User: The target is a PadR family transcriptional regulator from Desulfurococcus.

Target sequence: MQLDEHEVARTRLLTAPSRMLVLMHLGARRKVDFIRAGLGAGTIYYNLILLEKAGLVRKSGNEYRLTSKGRKLAEALYGFLLKAKEILGDTTLQE

Starting antibody Fv, with heavy (HC) and light (LC) chains each numbered sequentially: VH: QVQLVQSGAEVKKPGASVKVSCKASGYTFIDSYINWVRQAPGQGLEWMGEIYPLPGQTYYDEKFQGRVTMTRDTSISTAYMELSRLRSDDTAVYYCARTMTEDIGSPEYWGQGTTVTVSS VL: DIQMTQSPSFLSASVGDRVTITCRASQSVQSWLAWYQQKPEKAPKRLIYKASNLESGVPSRFSGSGSGTEFTLTISSLQPEDFATYYCQQSLDDPHTFGQGTKLEIK

In silico complex, binder last:
């Protein structure tokens, strides 16, 4: 079982910074990768600053990568979403 | 049973490159990190970096940034570490080691090691 | 980088002794600390993970304790097969640094 980047970007089970950590676990490294997954530019901008300040993400040139702390959290969050999909069928939670 | 089998010993001249392979078996290759750790003769262990086989994301110690490349071929469950612009102080045993996603950074299963000798 | 410092660097002890090796981190690593045993010309073997959890198949005479910046590995009754070099490693943050090692010699 896997989650694609659009499922992750749209989940209502996680806040935006947590969704971004999972997207980075799946390969997102540049702002354009988050945009392609479906996140808004304002969301991306503010949450990259937050994640860097928290020591979860590090900027390297044009790219962002998870720190070791960030990878530990992203793995746990991805596992949570996989479990949630197993139980609920999807993670978007209809209104 | 988890097993990591590495390629054989190599002798290189300064300025060359070396590529060490690490074939994994006994677990789902894409679910775990492969770390690379080296040990110079008579010295301690030095963490070089790691790769997550899917999507192939790498994390390097900055002292090796620009000289090390870690890759993998998921079709044959094999990880690779390439070190370029070799110097005599790159002489070491190079280990690959598997880390479970629950224990990122602390590998529990190790390959047998690959001796790389760099001499003129 | 988080520096890991082990003490002592060398330790000589007799079979049956209690042996304690310490590891200090330059900043808190919480409980993200592992201990490894390495015998000459062999790969390291993980003994302890997350500071105090004994790896499957490791004899119960080995134990780990500590958190934050100070950690210990204890061998409660030293056996001849325990002659080796022991390393601590932090895994809280990259690079995942090792201590310099403690060589344990049997008298």
């Amino acid at each position: 079982m896997q989650l694609d980047e659009h499922e992750v970007a749209r989940t209502r089970l996680l806040t935006a910074p947590s969704r971004m950590l999972v997207l980075m676990h799946l390969g997102a490294r540049r702002k354009v990768d988050f945009i392609r997954a479906g996140l808004g530019a304002g969301t991306i901008y503010y949450n990259l600053i937050l994640l860097e300040k928290a020591g979860l993400v590090r900027k390297s040139g044009n790219e962002y990568r998870l720190t070791s702390k960030g990878r530990k959290l992203a793995e746990a969050l991805y596992g949570f979403l996989l479990k949630a999909k197993e139980i609920l069928g999807d993670t978007t939670l209809q209104e | 049973q988890v097993q990591l089998v590495q390629s054989g010993a190599e002798v290189k001249k300064p300025g060359a490159s070396v590529k060490v392979s690490c074939k994994a078996s006994g677990y789902t290759f894409i679910d775990s990190y492969i770390n690379w750790v080296r040990q110079a003769p008579g010295q301690g262990l030095e963490w070089m970096g790691e790769i997550y086989p899917l999507p192939g994301q790498t994390y390097y110690d900055e002292k090796f940034q620009g000289r090390v490349t870690m890759t993998r071929d998921t079709s044959i469950s094999t990880a690779y570490m390439e070190l370029s612009r070799l110097r005599s102080d790159d002489t070491a045993v190079y280990y690959c080691a598997r880390t479970m996603t629950e224990d990122i950074g602390s590998p529990e299963y190790w390959g047998q090691g690959t001796t790389v000798t760099v001499s003129s | 980088d988080i520096q890991m410092t082990q003490s002592p660097s060398f330790l000589s002890a007799s079979v049956g002794d209690r042996v304690t090796i310490t590891c200090r981190a330059s900043q808190s690593v919480q409980s993200w600390l592992a201990w490894y045993q390495q015998k000459p010309e062999k790969a390291p073997k993980r003994l302890i993970y997350k500071a105090s959890n004994l790896e499957s198949g490791v004899p119960s005479r080995f134990s780990g304790s500590g958190s934050g910046t100070e950690f210990t590995l204890t061998i409660s009754s030293l056996q001849p097969e325990d002659f080796a070099t022991y390393y601590c490693q932090q895994s809280l943050d990259d690079p995942h640094t090792f201590g310099q090692g403690t060589k344990l010699e049997i008298k």

Reply: Every structure and every effect on binding here is a computational prediction, not a measurement.

User: In the first trial, does LC S91E leave the binder's affinity intact?

Reply: Yes, predicted affinity is intact. The serine hydrogen-bonds to target K72 through its backbone, which glutamate can do equally well. The new backbone also bonds to target S68, while LC L92 loses its bond to target K72 and HC I104 leaves target R71. The start remains the running best.

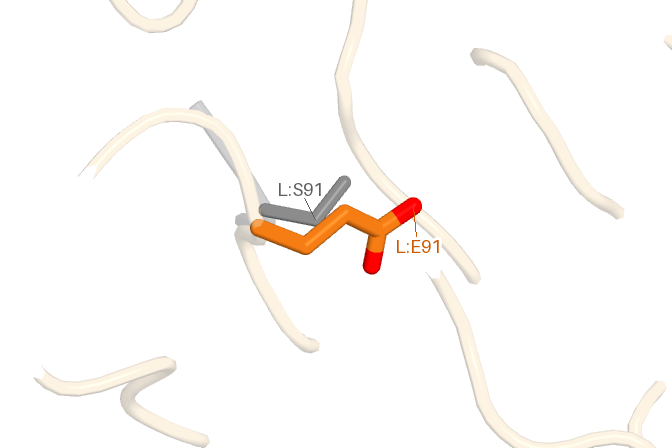
LC S91E, in the close-up colours: old side chain gray, new one orange and target residues, where drawn, blue. Throughout, dashed lines are the polar contacts of just the one model drawn; the text counts only contacts that most of the models share.

User: Sort HC I104Y into one of three bins: stronger binder, weaker binder or no change.

Reply: A much weaker binder, as predicted. The isoleucine in CDR-H3 rests against target R71 and K72, whereas the tyrosine variant has no reliable placement on the target. A large, rigid ring may simply not fit.

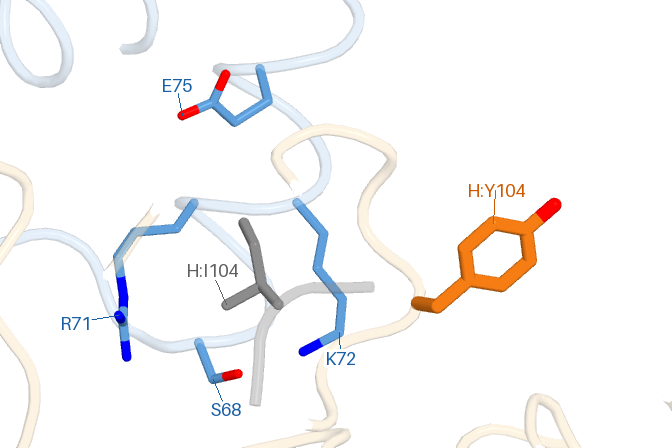
HC I104Y laid onto the earlier design's pose, with target S68, R71, K72 and E75.

User: Is LC H96R predicted to strengthen or weaken binding?

Reply: It is predicted to weaken it sharply. The CDR-L3 histidine touches and hydrogen-bonds to target S68, and with arginine the binding mode becomes uncertain. A long, positive side chain plausibly sits badly near target R71 and K72.

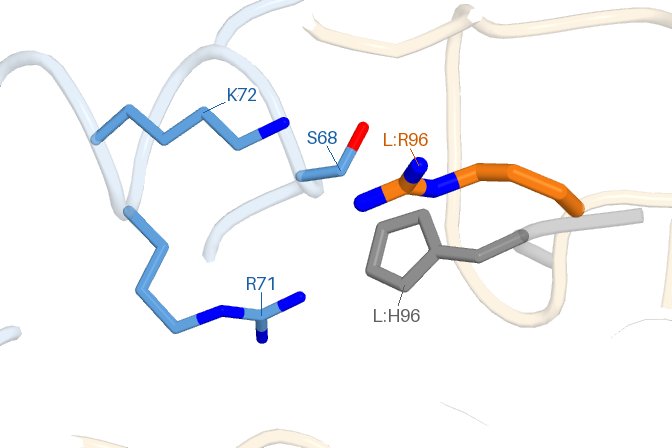
LC H96R with target S68, R71 and K72.

User: If HC Y52S + LC S91G were made, would it lose grip on the target?

Reply: Yes, its grip is expected to loosen. HC Y52 lies against target H25 and the LC S91 backbone bonds to target K72, but the variant's contacts cannot be assigned reliably. Lost packing or a floppier loop could be responsible; neither mutation is isolated.

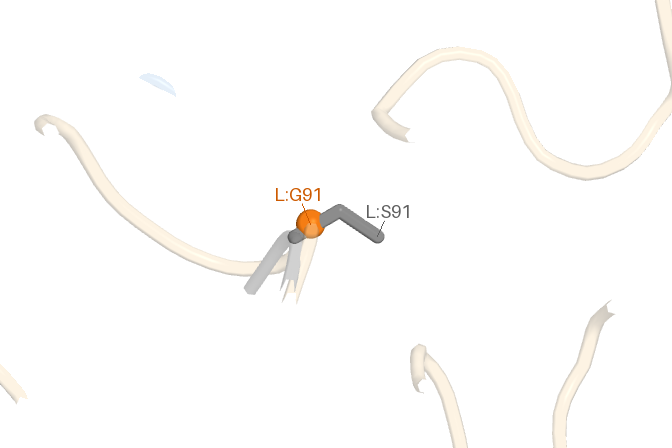
LC S91G laid onto the earlier design's pose.

User: Where does LC L92Y land relative to the running best?

Reply: Far below it in the predictions. The leucine leans on target K69 while its backbone bonds to target S68 and K72. No dependable complex emerges with tyrosine, perhaps because the ring crowds this part of CDR-L3.

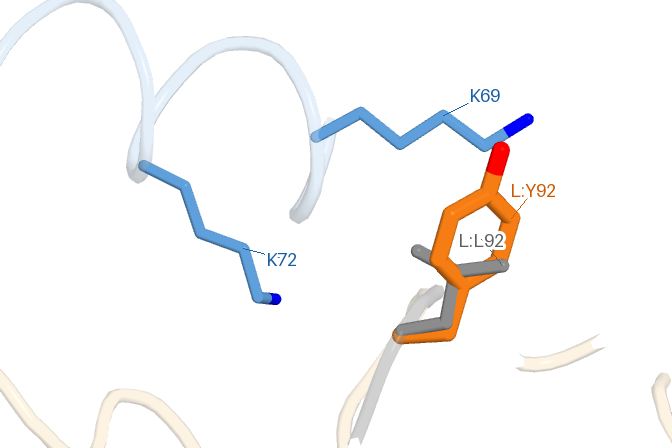
LC L92Y laid onto the earlier design's pose, with target K69 and K72.

User: Does HC Y59R leave affinity intact?

Reply: No, predicted affinity drops steeply. The CDR-H2 tyrosine lies against target R71, and the arginine variant finds no convincing orientation. Replacing an aromatic partner with a like charge probably turns attraction into repulsion.

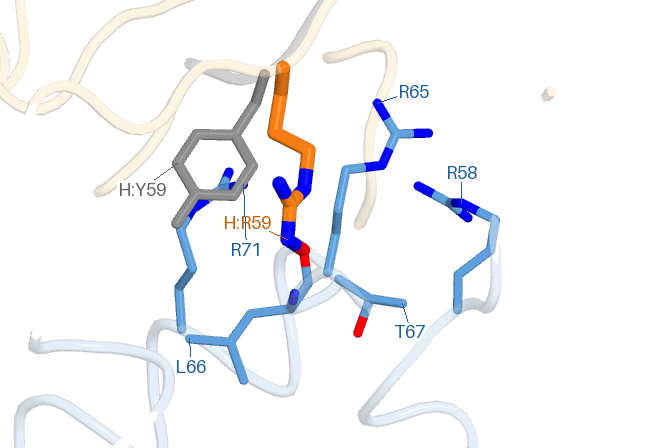
HC Y59R with target R58, R65, L66 and R71.

User: Which bin fits LC V29A: stronger, weaker or no change?

Reply: No change in predicted binding. Neither side chain keeps a steady target contact from this CDR-L1 position, which may explain the tolerance. The start is still the running best.

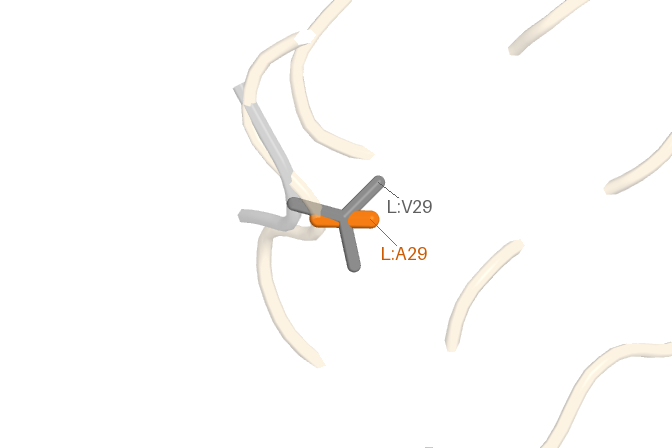
Close-up of LC V29A.

User: Is HC T99R predicted to strengthen or weaken binding?

Reply: It is predicted to strengthen it greatly, and it becomes the running best. The CDR-H3 threonine has no consistent target contact, but arginine reaches target E75 to form a salt bridge. HC Y33 also gains packing and a hydrogen bond with that glutamate, and HC Y52 bonds to target H25. These gains apparently outweigh the like charge of nearby target R71 and two losses: LC L92's bond to target K72 and LC D94's salt bridge with target R58.

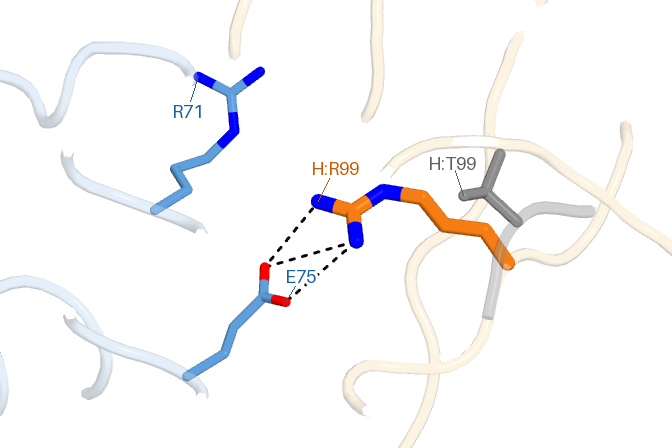
HC T99R with target R71 and E75.

User: Would an HC L54V variant lose grip?

Reply: Yes, its modelled grip loosens considerably. The CDR-H2 leucine grazes target Q2 and L26, valine only brushes target H25, and HC I104 comes off target K72. Such light contacts do not explain so large a drop.

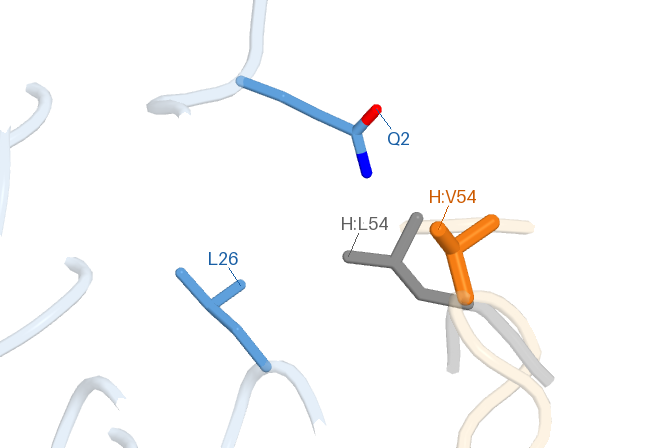
HC L54V with target Q2 and L26.

User: Where does HC Y52N + HC E102L land against the running best?

Reply: Above it in the predictions, so both mutations carry forward. Asparagine gives up the tyrosine's packing against target H25, but keeps a hydrogen bond to it and adds one to its backbone. Leucine meets target A76, a natural nonpolar partner, where glutamate has no stable contact. HC I30 picks up target Q2, while HC Y33 loses its bond to target E75, and HC T101 and HC I104 lose packing. Either mutation could drive the gain.

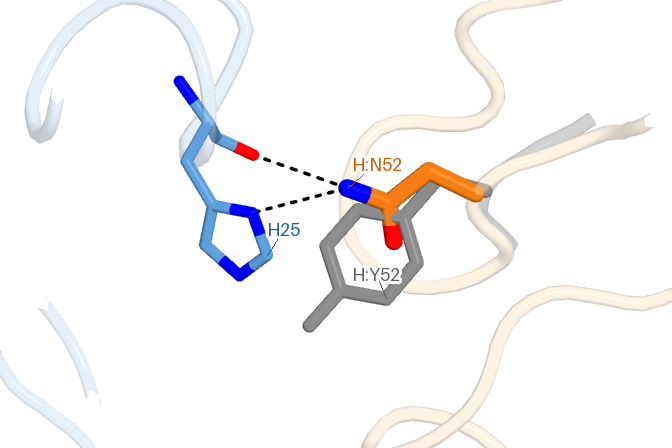
HC Y52N with target H25.

User: Does HC L54W leave affinity intact?

Reply: No, computed affinity falls a long way. The leucine now nestles against target L26 and Y78, and tryptophan trades the latter for target Q2. HC N52 loses its bonds to target H25 and HC I30 loses target Q2, although contacts with target E75 return. Since valine also fares poorly, leucine's size and shape seem to matter.

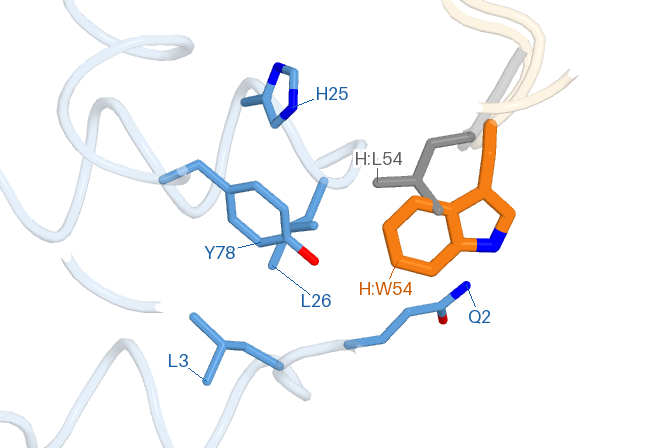
HC L54W with target Q2, H25, L26 and Y78.

User: Sort HC Q57W: stronger, weaker or no change?

Reply: A weaker binder, by prediction. The CDR-H2 glutamine rests on target R65. Tryptophan instead lies against target G27 and R29 and bonds to that glycine's backbone, while HC N52 loses a bond to target H25. The new contacts apparently fail to repay those displaced.

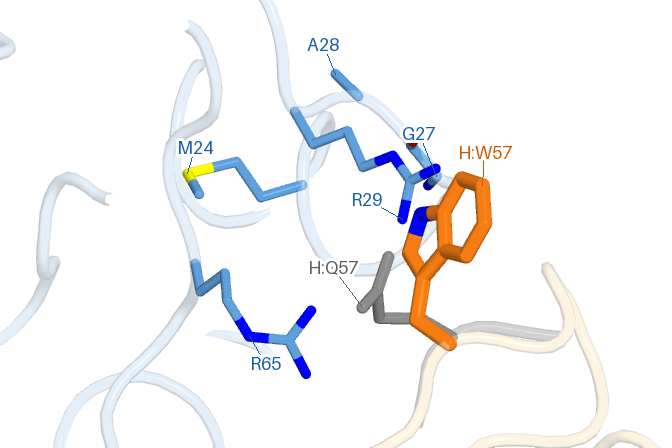
HC Q57W with target G27, R29 and R65.

User: Is HC I30T predicted to strengthen or weaken binding?

Reply: Neither; predicted binding stays about the same, and the mutation is not kept. Threonine loses the CDR-H1 isoleucine's packing against target Q2, suggesting that this contact adds little.

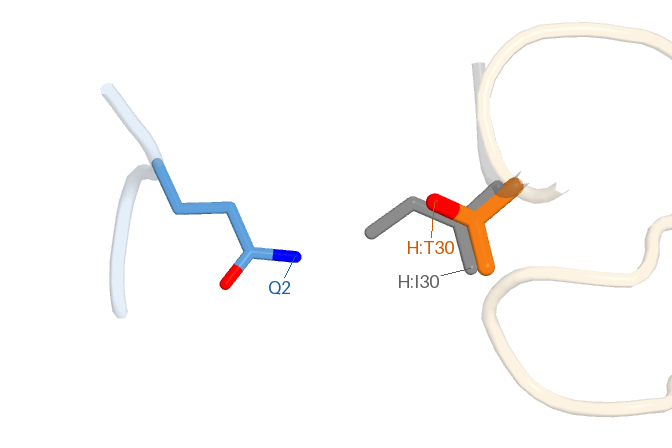
HC I30T with target Q2.

User: Would HC P55V + LC L92W lose grip?

Reply: Yes, its predicted grip is far looser. Valine retains the proline's contacts with target L26 and G27, and tryptophan retains the leucine's while adding a backbone bond to target K72. Elsewhere HC Y33 regains its bond to target E75, but HC I30 and HC L102 lose their packing and HC N52 loses a bond to target H25. The LC L92Y result makes the bulky ring a suspect, though this pair cannot settle it.

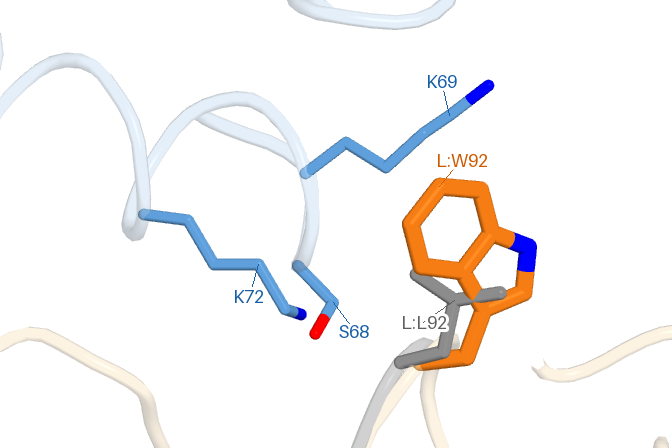
LC L92W with target S68, K69 and K72.

User: Where does HC P55S land?

Reply: On par with the running best in the predictions, so proline stays. Serine still touches target L26 but lets go of target G27, so neither that contact nor the proline ring appears essential.

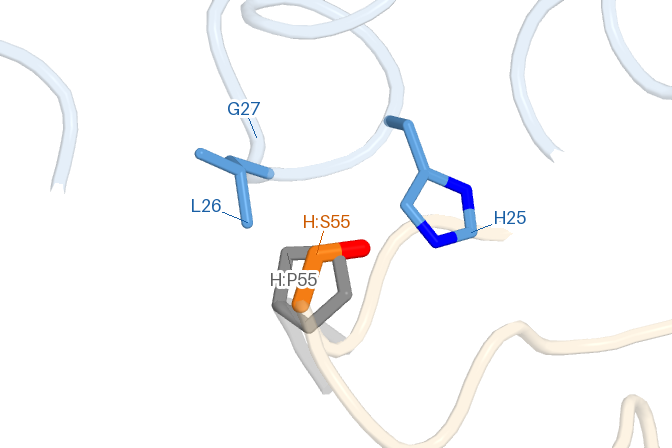
HC P55S with target H25, L26 and G27.

User: Does HC I104G leave affinity intact?

Reply: Predicted affinity actually increases, making this the running best. By now the isoleucine has no steady target contact, and glycine only skims target K72, so contacts do not explain the gain. Less bulk or a freer backbone may help CDR-H3 settle, which would also fit the tyrosine result.

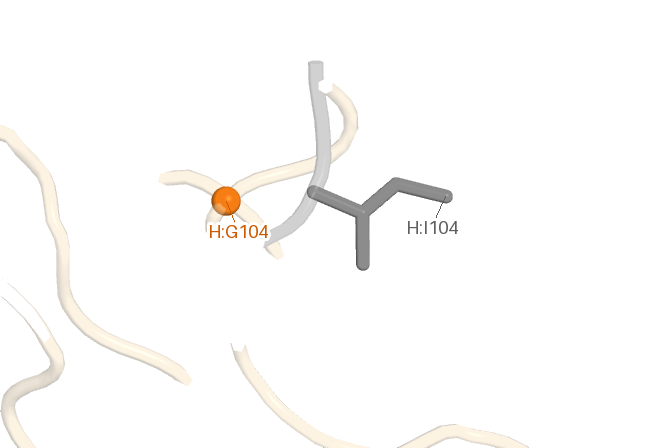
Close-up of HC I104G.

User: Which bin takes HC D31Y: stronger, weaker or no change?

Reply: No change in computed binding, so it is not kept. The CDR-H1 aspartate has no regular target partner, while tyrosine bonds to the backbone of target M1 and touches target L82. The HC T101 backbone also bonds to target E75. These added contacts bring no clear benefit.

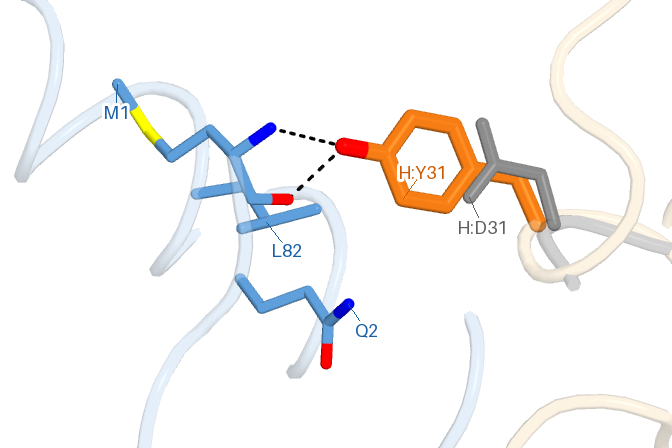
HC D31Y with target M1, Q2 and L82.

User: Which design ranks best overall, and what does this target want from a binder?

Reply: The best carries HC Y52N + HC T99R + HC E102L + HC I104G. It has a confidently modelled interface and ranks far above the start in predicted binding.

Its sequence: VH: QVQLVQSGAEVKKPGASVKVSCKASGYTFIDSYINWVRQAPGQGLEWMGEINPLPGQTYYDEKFQGRVTMTRDTSISTAYMELSRLRSDDTAVYYCARRMTLDGGSPEYWGQGTTVTVSS VL: DIQMTQSPSFLSASVGDRVTITCRASQSVQSWLAWYQQKPEKAPKRLIYKASNLESGVPSRFSGSGSGTEFTLTISSLQPEDFATYYCQQSLDDPHTFGQGTKLEIK

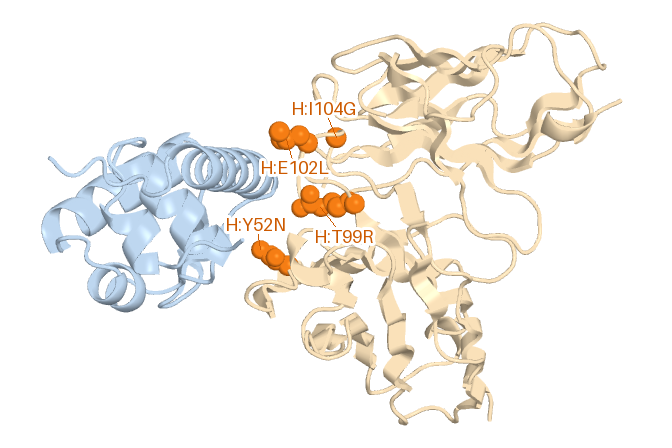
The whole final complex, target pale blue and binder pale orange, with side chains that differ from the start as orange spheres.

The predictions favor complementary charges along the target helix bearing R71 and E75. Arginine at HC 99 pairs with target E75, acidic HC E50 and LC D94 pair with target R71, and aromatic HC Y33 and HC Y59 pack alongside. Around target S68, K69 and K72, they favor keeping LC H96 and LC L92, accompanied by LC W32 and the backbone bonds of CDR-L3.

They also favor leucine at HC 54 against target L26 and Y78, glutamine at HC 57 beside target R65, and glycine at HC 104. A hydrogen-bonding asparagine at HC 52 for target H25 and a nonpolar leucine at HC 102 for target A76 are supported as a pair.

They count against arginine at HC 59 or LC 96, valine at HC 54, and large aromatics at HC 54, HC 57, HC 104 or LC 92.